Designing a nanobody against Alteromonas arginine decarboxylase

The nanobody covers a patch of Alteromonas arginine decarboxylase built around a short beta strand, with helices and loops on either side. This surface mixes charged side chains, hydrophobic ones and backbone groups available for hydrogen bonding. Every structure and binding outcome described here is a computational prediction, not a measurement.

Target sequence: MLVVPYHIEQFKNCILVTLRGDWDMATNIRYLGELSDCLKRRSGKPFHLIVDMRSWQDPKSDSNMRMKSTIRLDRRNQLSELWLEDENSDTGHIVENFFADVSFPLDRTQSLTEFFSLCETKAEPLVVEYIKSWVAQNS

Starting nanobody sequence: QVQLQESGGGLVQPGGSLRLSCAASGTISRNSGMGWYRQAPGKERELVASITSDGHPFYAESVEGRFTISRDNVKNTLYLQMNSLKPEDTAMYYCRDRIFQSWGQGTQVTVSS

Structure prediction before any mutation:
Amino acid sequence: MLVVPYHIEQFKNCILVTLRGDWDMATNIRYLGELSDCLKRRSGKPFHLIVDMRSWQDPKSDSNMRMKSTIRLDRRNQLSELWLEDENSDTGHIVENFFADVSFPLDRTQSLTEFFSLCETKAEPLVVEYIKSWVAQNS
Amino acid sequence: QVQLQESGGGLVQPGGSLRLSCAASGTISRNSGMGWYRQAPGKERELVASITSDGHPFYAESVEGRFTISRDNVKNTLYLQMNSLKPEDTAMYYCRDRIFQSWGQGTQVTVSS
């Protein structure tokens, strides 16, 4: 049984990311590299980053955190970030190290109904319907 | 770090009203959403209402139309106006900062005749 650790796709001005499984540093490096490339391809167009991270665990080691700090994501045109978490999510270290001083809002929720309500504040109805279908396809 | 203190709970008859407050202090992000949660005995905590940093509210279905969330960013205070209270609203009510996910100590709301 193969678990896909991440998937990145775009629809209109939203970047949609699925994160799954217990990661190691190698997976983090691949993901951050792919996300970085995705952001560069936007050529400065504004975007919302929407992340479904249910059933995802990021390593807390100092070496992983130092590695992540060396990878600069181009967030200058980022309008917001929204996380769909579950009850087992442990992401405080990410918030403390990478999101304490960002210029855009970060919203986090474990509620699907709140998650879709927040999407409605960010995106047109067509995009919100796309996001609902995308979440339904995620496991 | 953020420190949260709830107040305004109490005993009220069905159909009555209460207004909860949550004072926030310490390191507070202007980009932080905030929320009210509740926990009845023997149940898990559940989201009651939340509000984004720019004032967009969300309500659980069970309280929509009866509860109103608001925030005062100058006073760093979150409010929950609870109207038409029902016995099933009886719970310990907590506020939470959504960025750092800090909890307050809670304030008890009891709706009983």
């Amino acid at each position: 049984m193969l678990v896909v650790p991440y998937h990145i796709e775009q629809f209109k001005n939203c970047i949609l990311v699925t994160l799954r499984g217990d990661w190691d540093m190698a997976t983090n490096i691949r993901y951050l590299g792919e996300l970085s490339d995705c952001l560069k391809r936007r050529s400065g167009k504004p975007f919302h980053l929407i992340v479904d991270m249910r059933s995802w665990q990021d390593p807390k080691s100092d070496s992983n955190m130092r590695m992540k700090s060396t990878i600069r994501l181009d967030r200058r045109n980022q309008l917001s970030e929204l996380w769909l978490e579950d009850e087992n999510s442990d992401t405080g270290h990410i918030v403390e190290n990478f999101f304490a001083d960002v210029s855009f809002p970060l919203d986090r929720t474990q509620s699907l109904t709140e998650f879709f309500s927040l999407c409605e504040t960010k995106a047109e109805p067509l995009v919100v319907e796309y996001i609902k279908s995308w979440v339904a396809q995620n496991s | 770090q953020v420190q949260l203190q709830e107040s305004g709970g109490g005993l009220v008859q069905p159909g009555g009203s209460l207004r909860l407050s949550c004072a926030a202090s310490g390191t507070i992000s202007r980009n932080s959403g905030m929320g009210w949660y509740r926990q009845a005995p023997g149940k898990e905590r559940e989201l009651v209402a939340s509000i984004t940093s720019d004032g967009h509210p969300f309500y659980a279905e069970s309280v929509e139309g009866r509860f109103t969330i608001s925030r005062d960013n100058v006073k760093n205070t979150l409010y929950l106006q609870m109207n038409s209270l029902k016995p099933e609203d009886t719970a310990m009510y907590y506020c939470r900062d959504r960025i750092f996910q800090s909890w307050g100590q809670g304030t008890q709301v009891t709706v009983s005749s």

Residues are numbered sequentially along each chain, not by an antibody scheme. At the start, all three of the binder's recognition loops, CDR1 to CDR3, meet the target. CDR3 lies against the target strand from L106 to T109, CDR2 against the helix bearing E114, and CDR1 against the loop around F104. Each design is made from the best one so far, called the working design.

1. The first substitution is F58M, in the binder's CDR2. In the prediction, this variant seems to bind much less strongly than the starting design. The phenylalanine ring rests against target T113, E114 and S117, whereas the methionine variant cannot be placed reliably on the target. A flexible chain is probably a poor replacement for a flat ring on this helix, although both are hydrophobic. F58 stays.

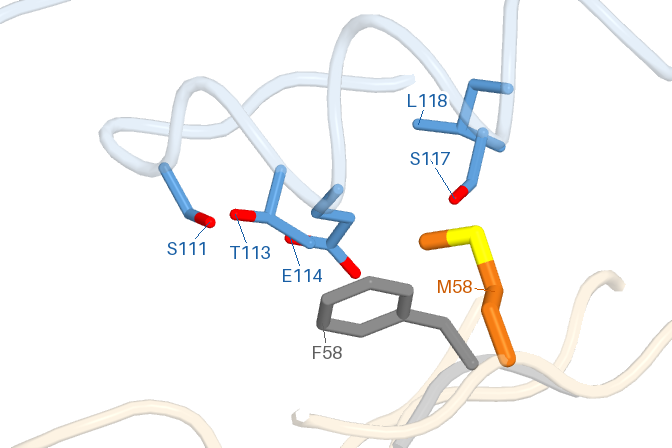
F58M near target T113, E114 and S117, with the old side chain in gray, the new one in orange and target residues in blue. Throughout, dashed lines are the polar contacts of just the one model drawn; the text follows the consensus of the predictions, so the two can differ.

2. Following Q101D, in CDR3, the target is expected to be bound about as well as by the working design. Glutamine hydrogen bonds to target E85 and R108 and lies against R108. Aspartate replaces these contacts with a salt bridge to R108, and binder R98 gains a backbone hydrogen bond to the same residue. The gains and losses appear to cancel, and Q101 is kept.

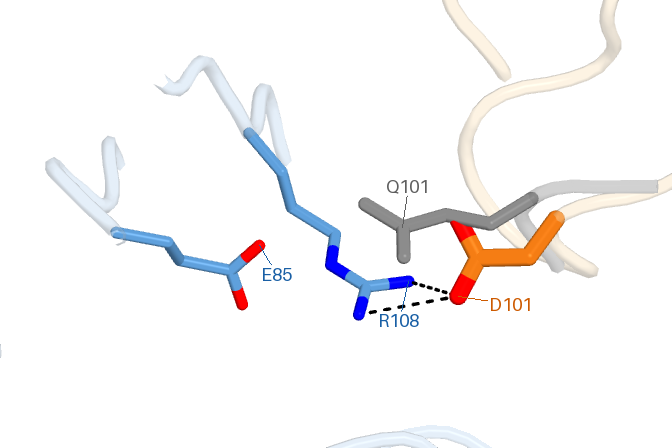
Q101D beside target E85 and R108.

3. The Q101R variant's predicted binding underperforms that of the working design. In place of glutamine's contacts with target E85 and R108, there is no dependable arrangement to inspect. Arginine could in principle pair with E85, but repulsion from R108 may matter more, which would fit the tolerance for aspartate. The substitution is dropped.

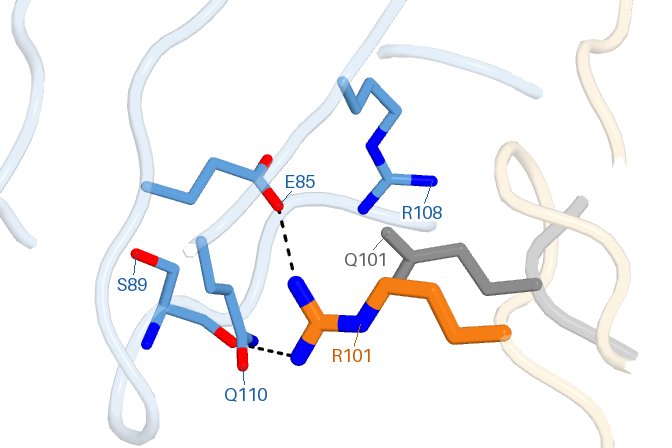
Q101R with target E85, S89, R108 and Q110.

4. It seems from the model that R98Y, also in CDR3, makes the nanobody bind less strongly than the working design. Binder R98 joins two parts of the target, forming a salt bridge with E114 on the helix and a hydrogen bond to the backbone of R108 on the strand. Tyrosine leaves the binding position uncertain, plausibly because it has no positive charge to offer E114. R98 is retained.

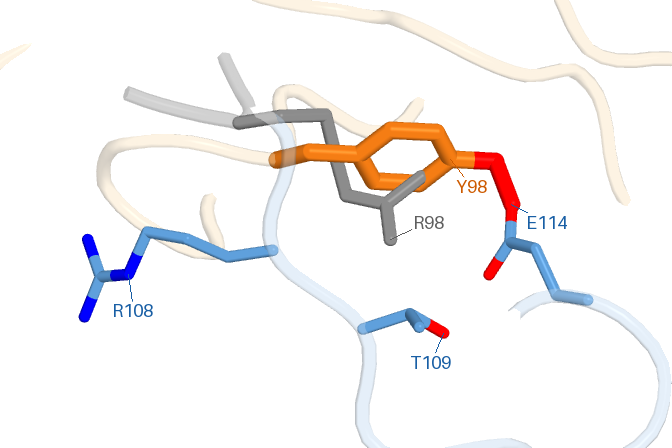
R98Y near target R108, T109 and E114.

5. With I99T in CDR3, the target is predicted to be held about as well as by the working design. Isoleucine sits against target L106 and makes a backbone hydrogen bond to target R108. Threonine, also beta-branched, keeps both contacts and adds a hydrogen bond to the L106 backbone. Binder R98, however, loses its bond to the R108 backbone, perhaps offsetting the gain. I99 stays.

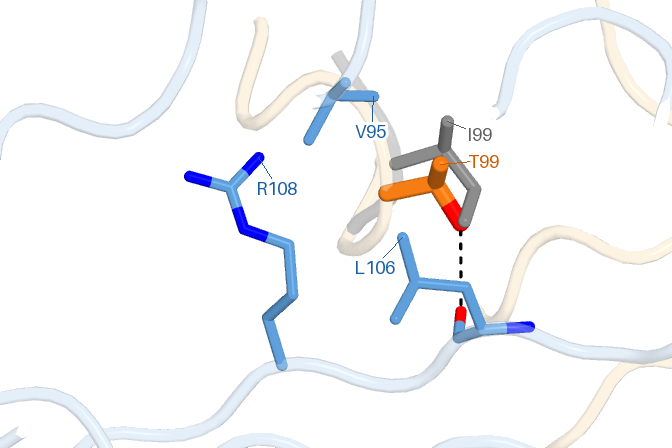
I99T among target V95, L106 and R108.

6. The computed binding of T52R+F58T, both in CDR2, falls far short of the working design's. Binder T52 only grazes target D107 and L118, while F58 covers part of the target helix. The variant has no trustworthy placement. Losing the ring may be enough, as design 1 suggests, but a long arginine could also crowd the interface, and the two effects cannot be separated. Neither substitution is kept.

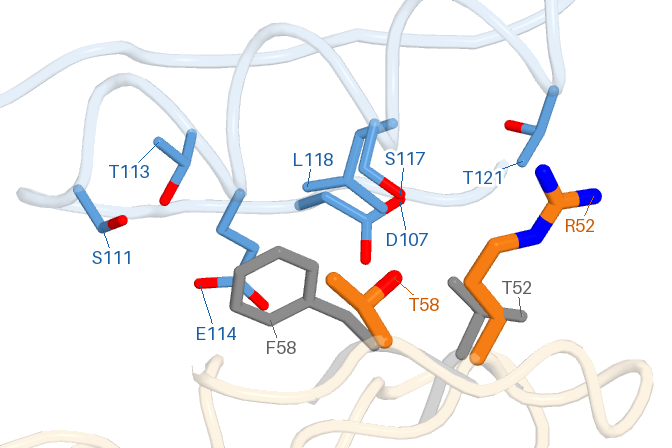
T52R+F58T laid onto the earlier design's pose, near target D107, T113, E114, S117 and L118.

7. The R98H variant appears, as modelled, to bind much less strongly than the working design. Arginine's links to target E114 and the R108 backbone give way to a poorly defined complex. Histidine is shorter and mostly uncharged at neutral pH, so it likely supplies neither the reach nor the charge. R98 remains.

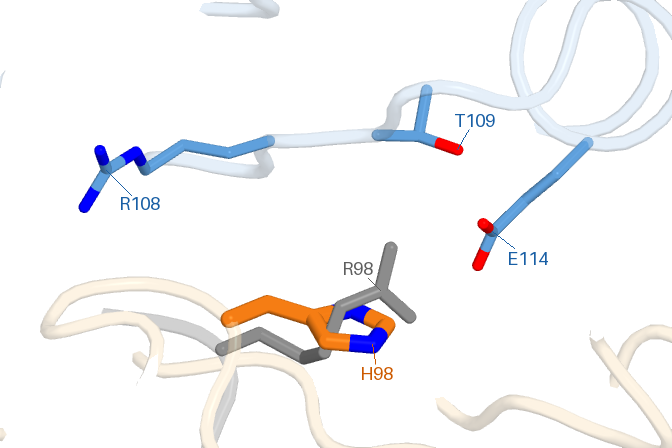
R98H beside target R108, T109 and E114.

8. Following D54Y, in CDR2, the target is predicted to be bound far better than by the working design. Aspartate makes no lasting contact. Tyrosine lies against target P105 and T121 and hydrogen bonds to target D107, T121 and K122, while binder H56 gains a hydrogen bond to target S117. A ring tipped with a hydroxyl seems well suited to this partly nonpolar, partly charged spot, and removing a negative charge near D107 may also help. This becomes the working design.

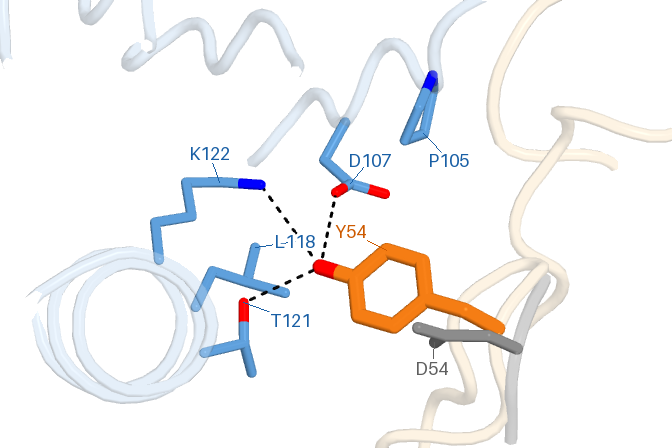
D54Y with target P105, D107, L118, T121 and K122.

9. The F58V variant's modelled binding greatly underperforms that of the new working design. Without the ring against target T113, E114 and S117, no convincing complex emerges, even with binder Y54 present. Valine, like methionine, is hydrophobic, so the breadth and shape of phenylalanine probably matter. F58 is kept.

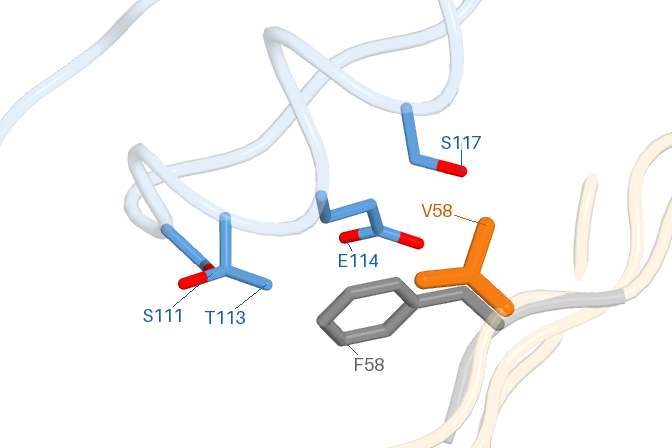
F58V near target S111, T113, E114 and S117.

10. It seems from the prediction that S50T+Q101W binds more strongly than the working design. In CDR2, threonine preserves serine's hydrogen bond to target E114 and, larger by a methyl group, also presses against that residue. In CDR3, glutamine by now only leans on target R108, and tryptophan does likewise, perhaps offering the arginine a broader face. Either substitution or both could be responsible, and both are carried forward.

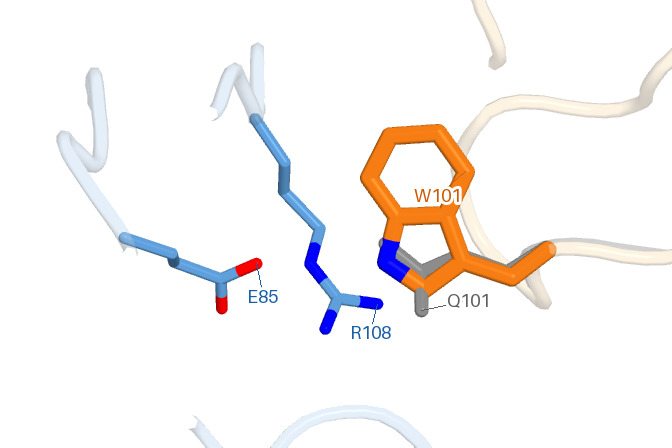
Q101W beside target E85 and R108.

11. After Y54S+I99G, the target is expected to be bound far worse than by the working design. Serine retains none of tyrosine's contacts with target P105, D107, T121 and K122. Glycine keeps the backbone hydrogen bond to target R108 but has no side chain to lay on L106. Elsewhere, binder R98 gains a backbone bond to R108, and binder N31 loses its bond to the backbone of target V102. Both substitutions remove packing, so both may contribute, and neither is adopted.

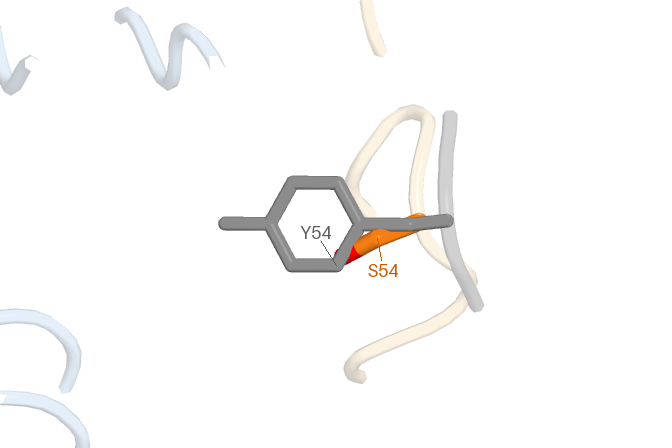
Y54S, with the old binder laid onto the new pose and no target residue close enough to draw.

12. The predicted binding of Y54D, which restores the starting residue, trails far behind the working design's. Aspartate again fails to engage the target, all the tyrosine contacts vanish, and binder H56 loses its hydrogen bond to target S117. This mirrors design 8 and suggests that tyrosine also helps position its CDR2 neighbour. Y54 stays.

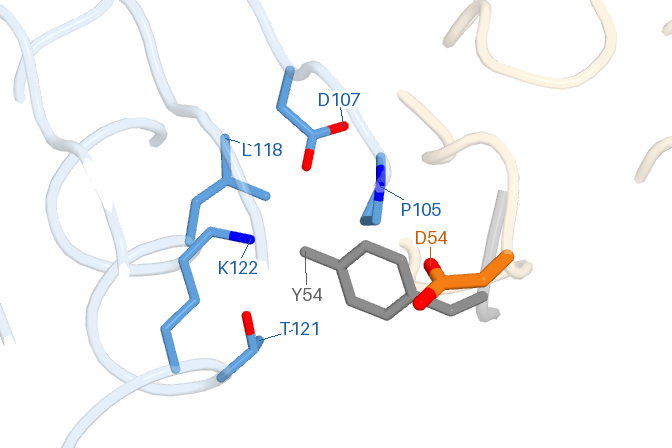
Y54D with target P105, D107, L118, T121 and K122.

13. The S32G variant, altered in CDR1, seems in the model to bind more strongly than the working design. Serine has no consistent target contact and glycine only brushes target L106, so the contacts do not explain the gain. Glycine may let the loop bend more favorably or sit closer to the target. G32 joins the working design.

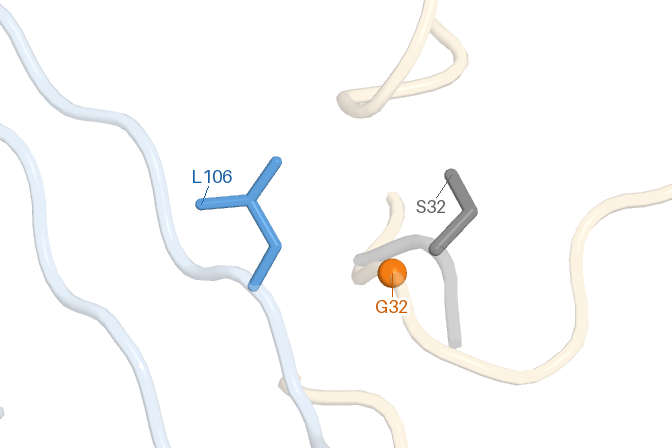
S32G next to target L106.

14. Following G32F, the target is predicted to be bound much worse than by the working design. Where glycine skims target L106, phenylalanine settles against target V95. New contacts also link binder R96, R98 and F100 to target Q110, R108 and G92, respectively. However, binder N31 loses a backbone-to-backbone hydrogen bond with L106, and binder Y54 loses both its hydrogen bond and its packing with target T121. The bulky ring may shift the nanobody, creating contacts at the expense of more valuable ones. G32 is retained.

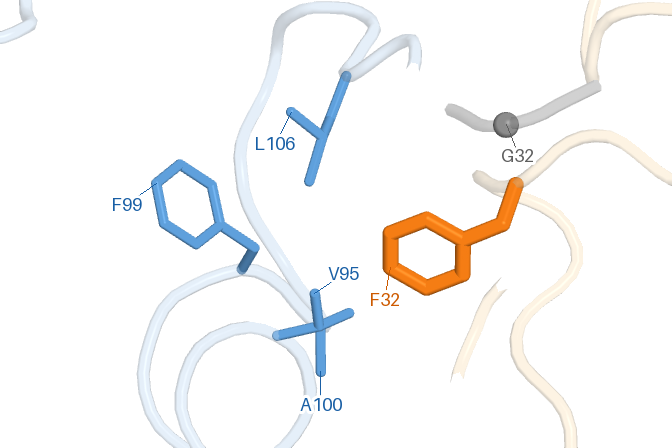
G32F among target V95, F99, A100 and L106.

15. The N31D+T52Y variant's computed binding greatly underperforms that of the working design. At this stage N31, in CDR1, hydrogen bonds to the backbones of target F99, F104 and L106, while T52, in CDR2, lightly touches target D107 and L118. The variant finds no reliable position. Aspartate lacks asparagine's side-chain hydrogen bond donor, and tyrosine may be too large, but the cause cannot be assigned to either alone. Both are discarded.

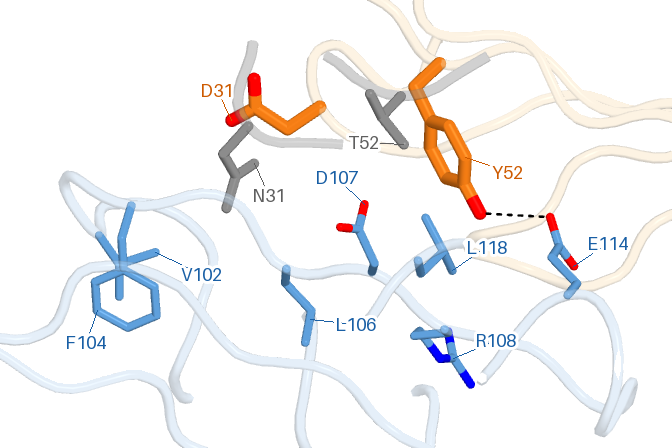
N31D+T52Y near target V102, F104, L106, D107 and L118.

16. It appears from the prediction that R98T binds much less strongly than the working design. Threonine scarcely reaches target R108, losing both the hydrogen bond to its backbone and the salt bridge with target E114. Binder F100 also loses its packing against target V95. Together with the tyrosine and histidine variants, this points to a need for length and positive charge. R98 stays.

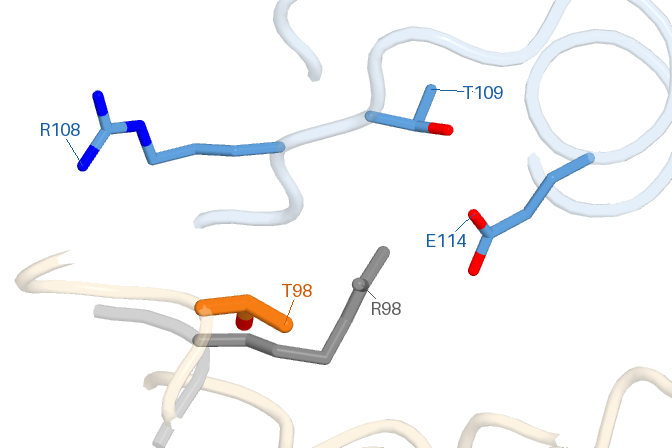
R98T beside target R108, T109 and E114.

The best design overall is design 13, which carries S32G+S50T+D54Y+Q101W. It is predicted to bind far better than the starting nanobody, and its interface is modelled with confidence.

Final nanobody sequence: QVQLQESGGGLVQPGGSLRLSCAASGTISRNGGMGWYRQAPGKERELVATITSYGHPFYAESVEGRFTISRDNVKNTLYLQMNSLKPEDTAMYYCRDRIFWSWGQGTQVTVSS

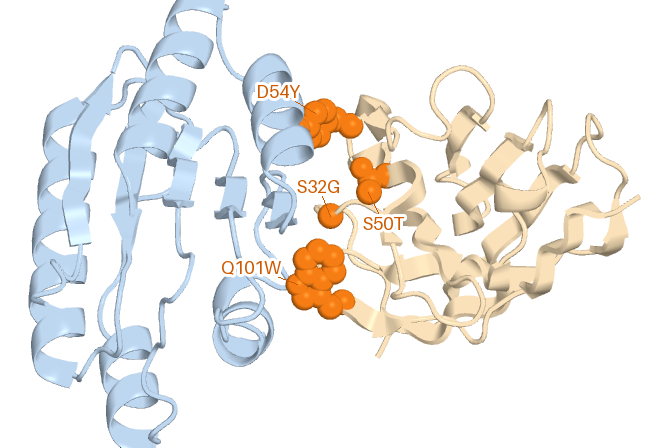
The whole final complex, with the target in pale blue, the binder in pale orange and the side chains that differ from the start as orange spheres.

Along the target helix, the predictions favor two aromatic residues in the binder's CDR2: F58 against target T113, E114 and S117, and Y54 reaching target P105, D107, T121 and K122. Between them, binder H56 contacts target S117 and T121. Target E114 is best served by the long, positive R98, which also bonds to the target strand, and by a small hydroxyl-bearing residue at binder position 50.

Along the strand and beside it, the favored binder uses N31 to hydrogen bond to the target backbone, with glycine next to it at position 32. Binder position 99 takes isoleucine or threonine against target L106, and binder F100 covers target V95 and A100. Binder position 101 accepts several partners for target R108: glutamine, aspartate or, tested only alongside T50, tryptophan. The predictions argue against arginine at binder position 101, a bulky ring at 32, giving up either ring at 54 or 58, and trading R98 for an uncharged side chain.